Mutations in a minibinder against the ORTHRUS 2 YDG domain

The target is the YDG domain of the E3 ubiquitin-protein ligase ORTHRUS 2 from Arabidopsis thaliana.

Target sequence: VRNQGLLVGESWEDRLECRQWGAHFPHVAGIAGQSTYGAQSVALSGGYKDDEDHGEWFLYTGSGGRDLSGNKRTNKEQSFDQKFEKSNAALKLSCKLGYPVRVVRSHKEKRSAYAPEEGVRYDGVYRIEKCWRKVGVQGSFKVCRYLFVR

Starting binder sequence: MTLDEILKELKNQEELDAFLNSEEGDEAVLKLLVELKDKSEAKKSFERLEEKLEKHGIYINFSGFFERLLSSLESKKEANRIRRDFFEDYPEDQ

Predicted structure:
Amino acid sequence: VRNQGLLVGESWEDRLECRQWGAHFPHVAGIAGQSTYGAQSVALSGGYKDDEDHGEWFLYTGSGGRDLSGNKRTNKEQSFDQKFEKSNAALKLSCKLGYPVRVVRSHKEKRSAYAPEEGVRYDGVYRIEKCWRKVGVQGSFKVCRYLFVR
Amino acid sequence: MTLDEILKELKNQEELDAFLNSEEGDEAVLKLLVELKDKSEAKKSFERLEEKLEKHGIYINFSGFFERLLSSLESKKEANRIRRDFFEDYPEDQ
Repeated sequence: VRNQGLLVGESWEDRLECRQWGAHFPHVAGIAGQSTYGAQSVALSGGYKDDEDHGEWFLYTGSGGRDLSGNKRTNKEQSFDQKFEKSNAALKLSCKLGYPVRVVRSHKEKRSAYAPEEGVRYDGVYRIEKCWRKVGVQGSFKVCRYLFVR
Repeated sequence: MTLDEILKELKNQEELDAFLNSEEGDEAVLKLLVELKDKSEAKKSFERLEEKLEKHGIYINFSGFFERLLSSLESKKEANRIRRDFFEDYPEDQ
């Protein structure tokens, strides 16, 4: 059954504007949620090479596993395993409970044919059908993987 | 082969994931949903599947999985019958 009450395609100039409508989309982090009540939204913004966007479904990568100590704020190299903790646990809970998760696509996801040419677009509600940990494309450390399905 | 028989042959996360992504896996789960009249036995089989998946680090939304399978059926009447038989007894996770 499709979500008939949601406005798919609503757009904003950037993620800051989306945040101002209730702080639902962190400026940098792709997951909005908390481990005790689940995740409410994710953004596909090109943060992890493990992401695979196929439109009606996509494989999403959890957060963390990167050494950000000191001045490594944008380190994209995994240096330890991701675990089902914090935001990743929030997604796991939303998976197990079948909760809807809002999906936003950003122009910054360059590998996706479904990303908007500019800005950020709300693409409706998906649900996480399963999640697991698997060695990522970088080959050394596990990432949390989530299968989102519209 | 029954779902329980298939599960005995799957030994690791990679094999379990491949099963879940396969037509054979979809058919085995759907067969259990369609053919078992005893919800208690079906529930036990799905509990064993969940337990094995979680032992190997896979966490699944069963209600979403079942709904995807049921939506693929050509007979809407059959799908709705199965929904009535199963979803009232499908507990919310704690």

All structures and effects described here come from computed predictions, not from measurement.

Variant 1. S63K lengthens a side chain in helix 5 of the starting binder, where Ser63 has no stable contact with the target. The mutation is predicted to strengthen binding greatly. Lys63 finds no stable partner either, and binder Arg68 loses its salt bridge to target Glu129, so the contacts do not explain the gain. This variant becomes the template, the best design so far, on which further mutations are made and judged.

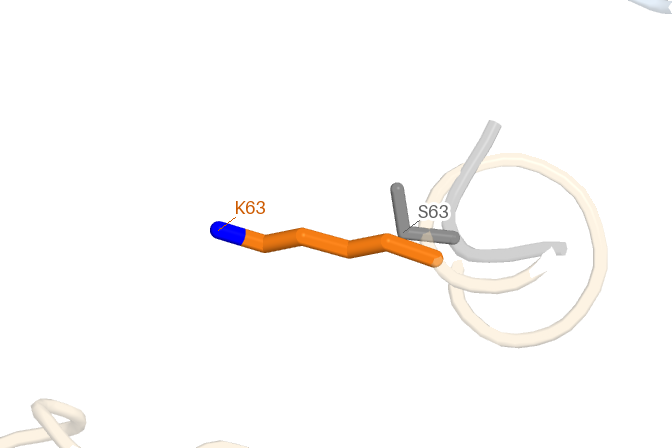
S63K, with the old side chain in gray and the new one in orange; target residues, blue in other close-ups, are too distant to be drawn. Here and below, any dashes link polar atoms that lie close in one sampled model; the text counts only contacts that most of the models share.

Variant 2. Q13E, G57E and R68S are made together. In the template, Gln13 hydrogen-bonds to the backbone of target Arg133, Gly57 grazes target Cys131, Trp132 and Arg133, and Arg68 just reaches target Glu129. The combination is predicted to bind worse and is set aside. Glu13 and Glu57 form salt bridges with target Lys142 and Arg133, respectively, while Ser68 has no lasting contact. Binder Glu54 loses its salt bridge to target Lys96, and binder Ile60 its packing against target Lys130. These losses may outweigh the new pairs, but no single mutation can be blamed.

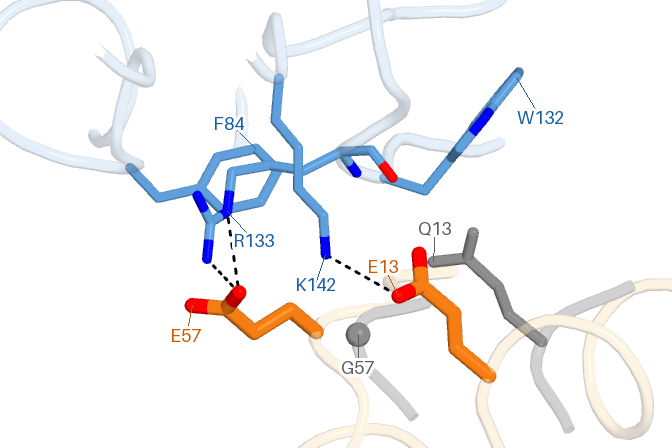
G57E and Q13E with target Phe84, Trp132, Arg133 and Lys142.

Variant 3. N61K alters a binder loop residue that rests against target Glu129 and shares a backbone-to-backbone hydrogen bond with it. Predicted binding weakens sharply, and the template keeps Asn61. The binder can no longer be placed reliably on the target. Although lysine might seem a good partner for glutamate, the close approach of the two backbones may call for the more compact asparagine.

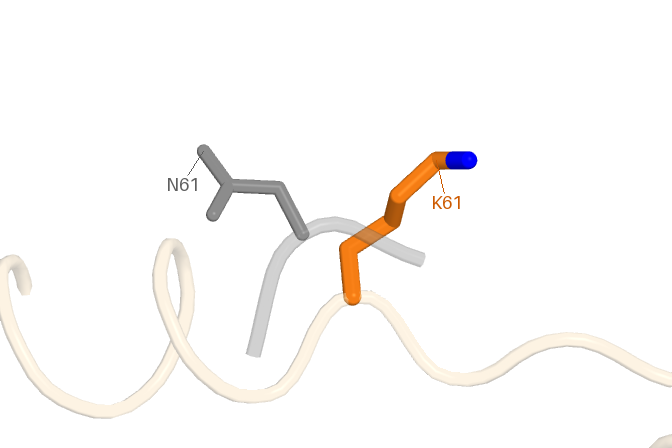
N61K, with the template superimposed on the variant and no target residue near enough to draw.

Variant 4. Q13L puts a hydrophobic side chain in binder helix 2, replacing the amide that hydrogen-bonds to the backbone of target Arg133. The variant is predicted to bind about as well as the template, which stays unchanged. Leu13 only brushes Arg133, and binder Asn61 gains a hydrogen bond to target Glu129. The glutamine's bond thus appears dispensable, or at least easily offset.

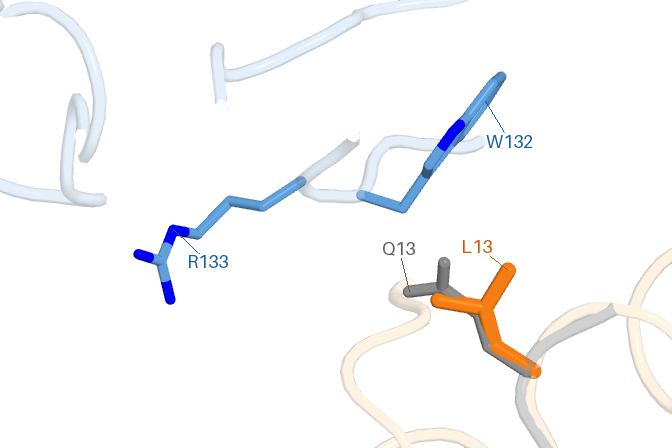
Q13L beside target Trp132 and Arg133.

Variant 5. Q13Y exchanges the same glutamine, with its bond to the target Arg133 backbone, for an aromatic residue. This mutation is predicted to weaken binding and is not kept. Tyr13 lies against target Trp132 and hydrogen-bonds to it. Binder Ile58 gains packing with target Lys130, and binder Asn61 a hydrogen bond to target Glu129, but binder Asn21 loses its hydrogen bond to Lys130. Accommodating the ring may shift helix 2 at a cost that the added contacts do not repay.

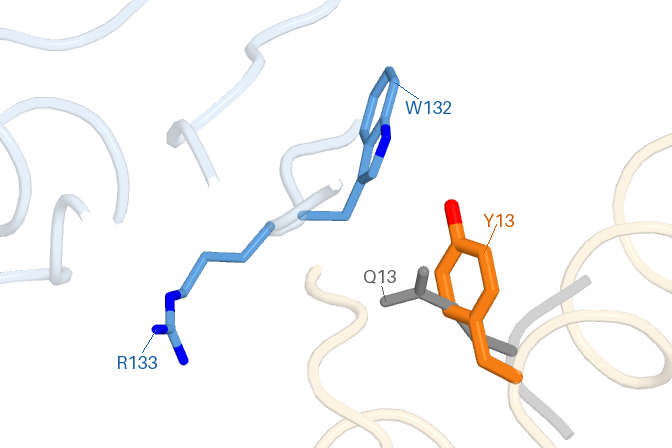
Q13Y beside target Trp132 and Arg133.

Variant 6. N61W introduces a bulky ring system where binder Asn61 pairs with the backbone of target Glu129. The variant is predicted to bind far worse, so the template stands. No dependable binding arrangement emerges. As with lysine, a larger side chain probably keeps the loop from lying along the target strand.

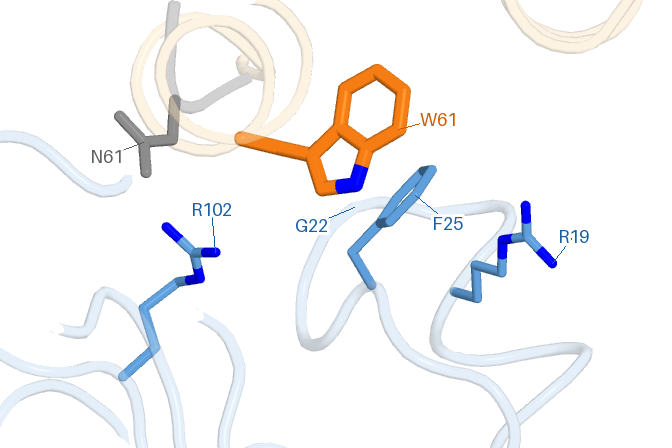
N61W with target Arg19, Gly22, Phe25 and Arg102, the template superimposed on the variant.

Variant 7. E54W, I58F and Y59M change binder helix 4 and the following loop. Glu54 forms a salt bridge with target Lys96, and Ile58 lightly contacts target Cys131 and Trp132. Tyr59 nestles among target Phe84, Lys92, Lys96 and Cys131, and its backbone hydrogen-bonds to that of Cys131. Together the mutations are predicted to weaken binding severely, and none is retained. The binder's position becomes uncertain. Losing either the tyrosine ring or the salt bridge could be responsible, as could the added bulk, and these effects cannot be separated.

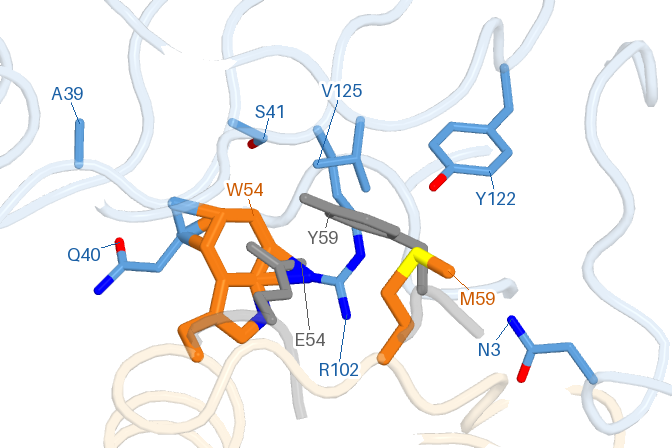
Y59M and E54W with target residues including Gln40, Arg102 and Tyr122, the template superimposed on the variant.

Variant 8. E50Y replaces a glutamate in binder helix 4 that makes only glancing contact with target Lys96. Predicted binding is essentially unchanged, and Glu50 stays. Tyr50 lies along Lys96 and hydrogen-bonds to it. Binder Ile58 also settles against target Lys130, while binder Asn61 and Glu92 gain hydrogen bonds to target Glu129 and Tyr99, respectively. A richer set of contacts does not necessarily make a better design.

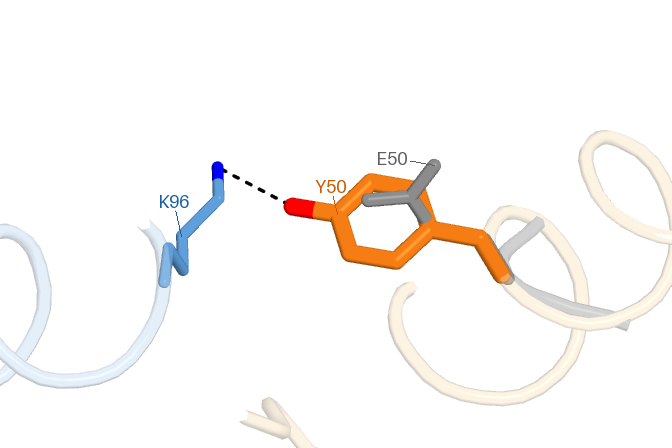
E50Y beside target Lys96.

Variant 9. D17E, N61W and R68N are combined. Binder Asp17 forms a salt bridge with target Lys130, Asn61 pairs with the backbone of target Glu129, and Arg68 skims that same glutamate. The result is predicted to bind far worse and is discarded. Its placement is too uncertain for contacts to be assigned. N61W alone behaves this way in variant 6 and is probably sufficient here, so little can be learned about the other two mutations.

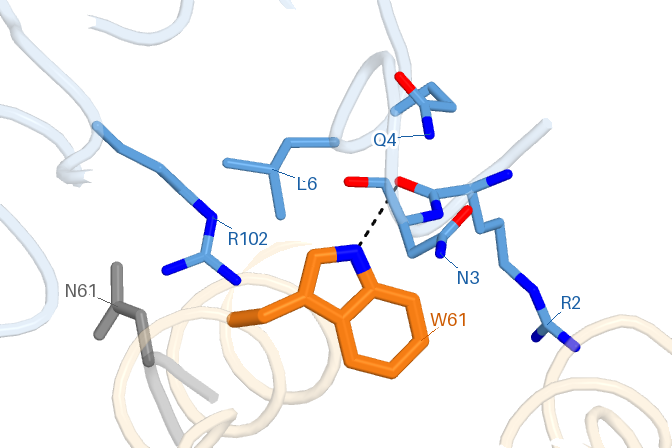
N61W with target Arg2, Asn3, Gln4, Leu6 and Arg102, the template superimposed on the variant.

Variant 10. G57L adds a branched side chain to the binder loop, where Gly57 sits at the fringe of target Cys131, Trp132 and Arg133. A large weakening of binding is predicted, and the mutation is dropped. The complex has no well-defined geometry. Since glutamate fits at this position in variant 2, a strict need for glycine is unlikely. More plausibly, a branched hydrophobic group is a poor neighbor for the charged Arg133.

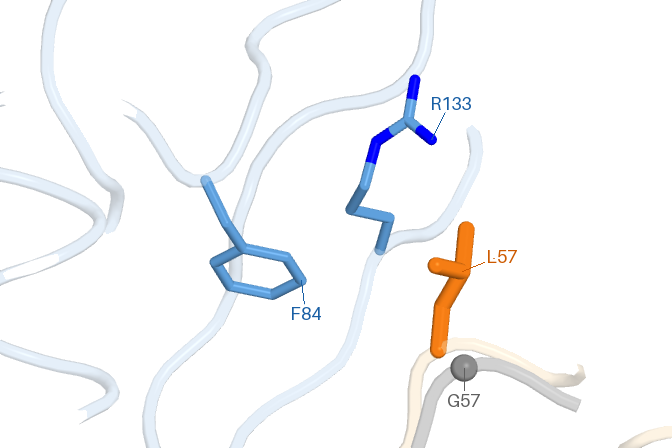
G57L with target Phe84 and Arg133.

Variant 11. Q13E, now made alone, turns the amide that bonds to the backbone of target Arg133 into a carboxylate. The variant is predicted to bind better and becomes the template, carrying S63K with it. Glu13 only grazes target Trp132 and Arg133. Binder Ile58 gains packing against target Lys130, binder Asn61 gains a hydrogen bond to target Glu129, and binder Asn21 loses its bond to Lys130. The same shifts accompany Q13Y, so they cannot by themselves explain the gain. A general attraction to this positively charged part of the target may contribute.

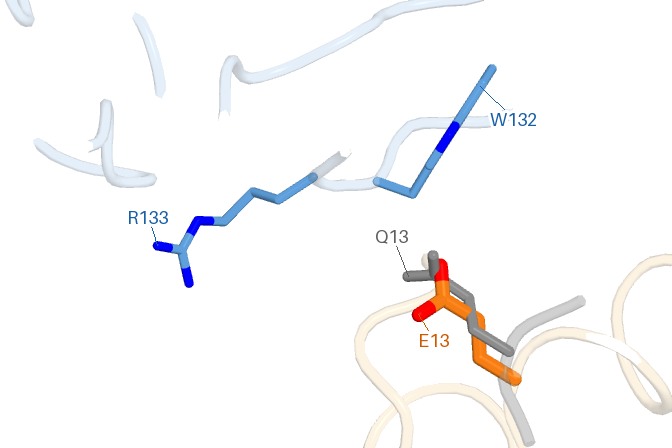
Q13E beside target Trp132 and Arg133.

Variant 12. D17L, N21D and G57E redistribute the binder's acidic groups. Asp17 forms a salt bridge with target Lys130, Asn21 scarcely reaches that lysine, and Gly57 lightly contacts target Cys131, Trp132 and Arg133. The set is predicted to strengthen binding, and all three mutations enter the template. Leu17 rests against target Trp132, Asp21 takes over the salt bridge to Lys130, and Glu57 pairs with Arg133. The contacts that binder Ile58 and Asn61 gain in variant 11 disappear. The benefit plausibly comes from adding hydrophobic contact and a charge pair while still satisfying Lys130, although no mutation can be credited individually.

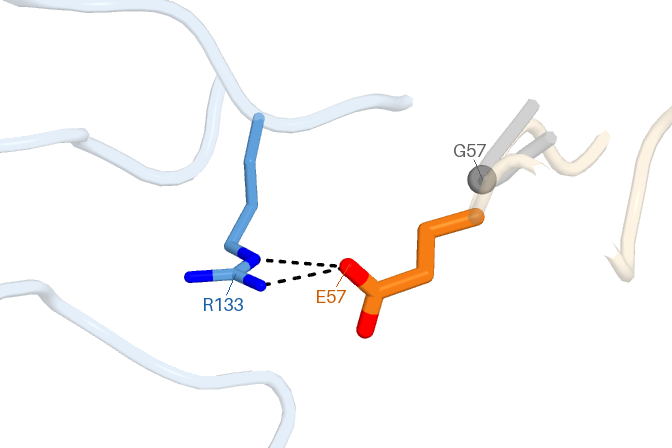
G57E beside target Arg133.

Variant 13. F62P places proline at the beginning of binder helix 5, where Phe62 has no persistent target contact. The mutation is predicted to leave binding about the same and is not adopted. Pro62 just reaches target Lys96, binder Asn61 regains a hydrogen bond to target Glu129, and binder Ile60 loses its packing against target Lys130. Proline is often tolerated in the first turn of a helix, which may be why it does no evident harm.

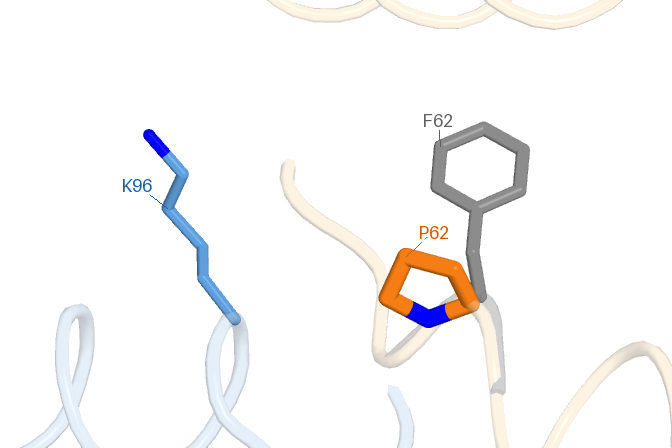
F62P beside target Lys96.

Variant 14. L17Y substitutes an aromatic ring for the binder leucine that rests against target Trp132. This variant is predicted to bind much worse, and Leu17 remains. Tyr17 presses against both Lys130 and Trp132 of the target, while binder Glu13 and Arg68 gain salt bridges to target Lys142 and Glu129, respectively. These contacts do not account for the loss, though the ring may be too large to fit without disturbing its neighbors.

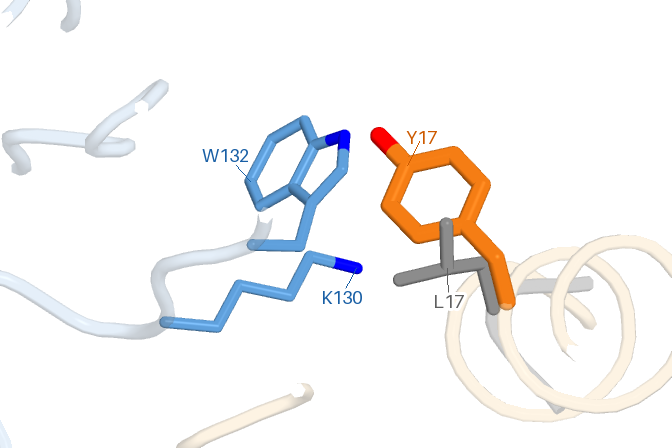
L17Y with target Lys130 and Trp132.

Variant 15. S45A, Y59W and I60A are introduced together. Ser45, in binder helix 4, has no regular target partner. Tyr59 fits against target Phe84, Lys92, Lys96 and Cys131 and pairs with the Cys131 backbone, while Ile60 leans on target Lys130. Binding is predicted to weaken greatly, so the template is unchanged. No trustworthy orientation of the binder is found. The two loop mutations are the likelier causes, since one enlarges a closely surrounded ring and the other trims away hydrophobic contact, but neither is tested alone.

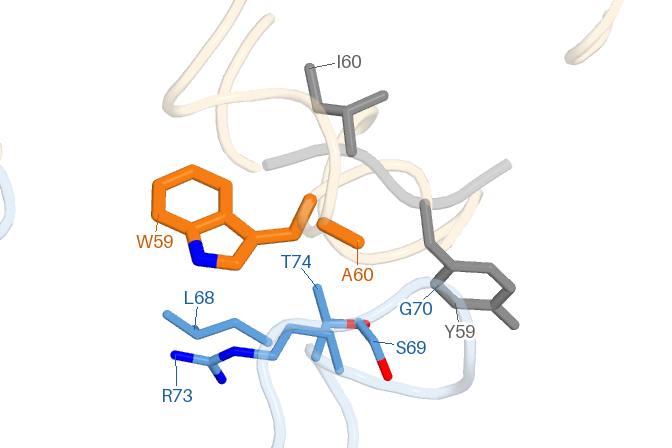
Y59W and I60A with target Leu68, Ser69, Gly70, Arg73 and Thr74, the template superimposed on the variant.

Variant 16. E13Q restores the original glutamine where binder Glu13 brushes target Trp132 and Arg133. The variant is predicted to bind about equally well, and the template keeps Glu13. Gln13 again hydrogen-bonds to the Arg133 backbone. Binder Leu17 gains contact with target Lys130 and binder Glu50 forms a salt bridge with target Lys96, but binder Asp21 comes close to the like-charged target Glu129. The advantage of glutamate in variant 11 thus seems to depend on context, perhaps fading once binder Glu57 supplies negative charge near Arg133.

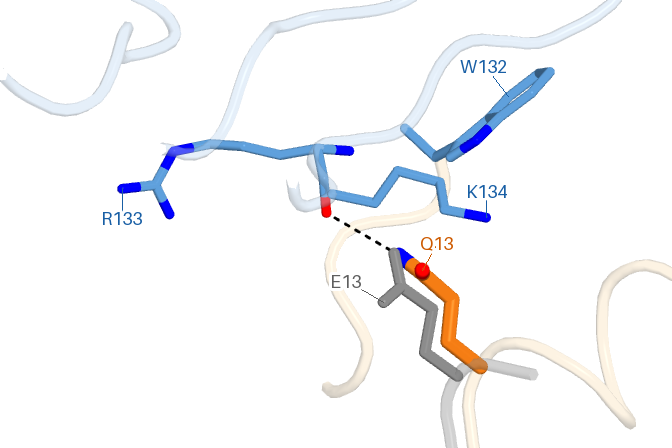
E13Q with target Trp132, Arg133 and Lys134.

Variant 17. L17E puts a carboxylate in place of the binder leucine lying against target Trp132. The mutation is predicted to weaken binding and is not carried forward. Glu17 forms a salt bridge with target Lys134, and binder Asn61 gains a hydrogen bond to target Glu129, but the packing against Trp132 is gone. A surface salt bridge, which competes with water, is probably worth less here than a well-fitted hydrophobic contact.

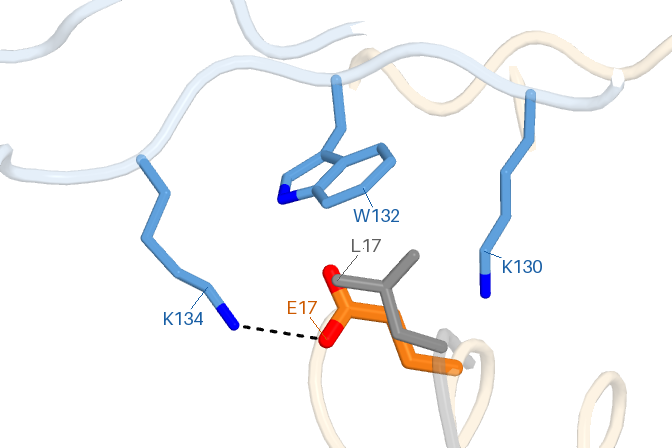
L17E with target Lys130, Trp132 and Lys134.

The best design overall is variant 12, which carries Q13E, D17L, N21D, G57E and S63K. It is predicted to bind far better than the starting binder, and its interface is modelled with confidence.

Final binder sequence: MTLDEILKELKNEEELLAFLDSEEGDEAVLKLLVELKDKSEAKKSFERLEEKLEKHEIYINFKGFFERLLSSLESKKEANRIRRDFFEDYPEDQ

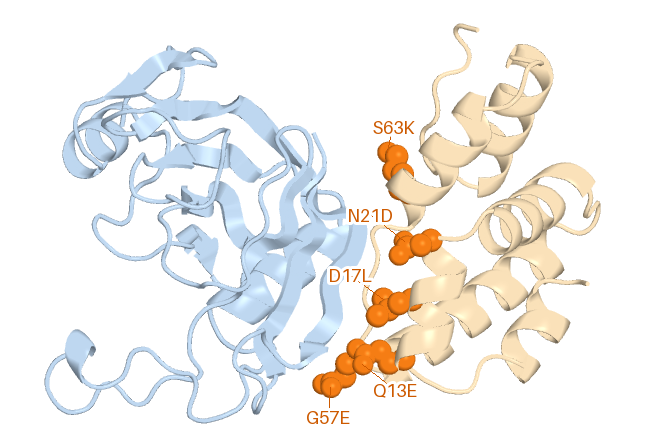
The whole final complex, with the target in pale blue, the binder in pale orange and the side chains that differ from the start as orange spheres.

The predictions favor a binder whose loop lies along the target strand from Glu129 to Arg133. Binder Tyr59 and Asn61 make backbone hydrogen bonds to target Cys131 and Glu129, respectively. The tyrosine also fits against target Phe84, Lys92 and Lys96, while binder Ile60 offers a hydrophobic surface to target Lys130. Around this core, the preferred design meets positive charges with acidic side chains: binder Asp21 with target Lys130, Glu54 with target Lys96, and Glu57 with target Arg133. At binder position 17, facing target Trp132, a medium-sized hydrophobic residue such as leucine is favored. Lysine is strongly preferred to serine at binder position 63, for reasons the contacts do not reveal, whereas glutamate and glutamine serve about equally at position 13 in the final design.

The predictions argue against lysine or tryptophan at binder position 61, leucine at 57, tyrosine at 13 or 17, and glutamate in place of Leu17. They also disfavor both combinations that replace Tyr59 along with a neighbor. Overall, they favor preserving the loop from Tyr59 to Asn61 and matching size and charge around it over simply adding contacts with larger side chains.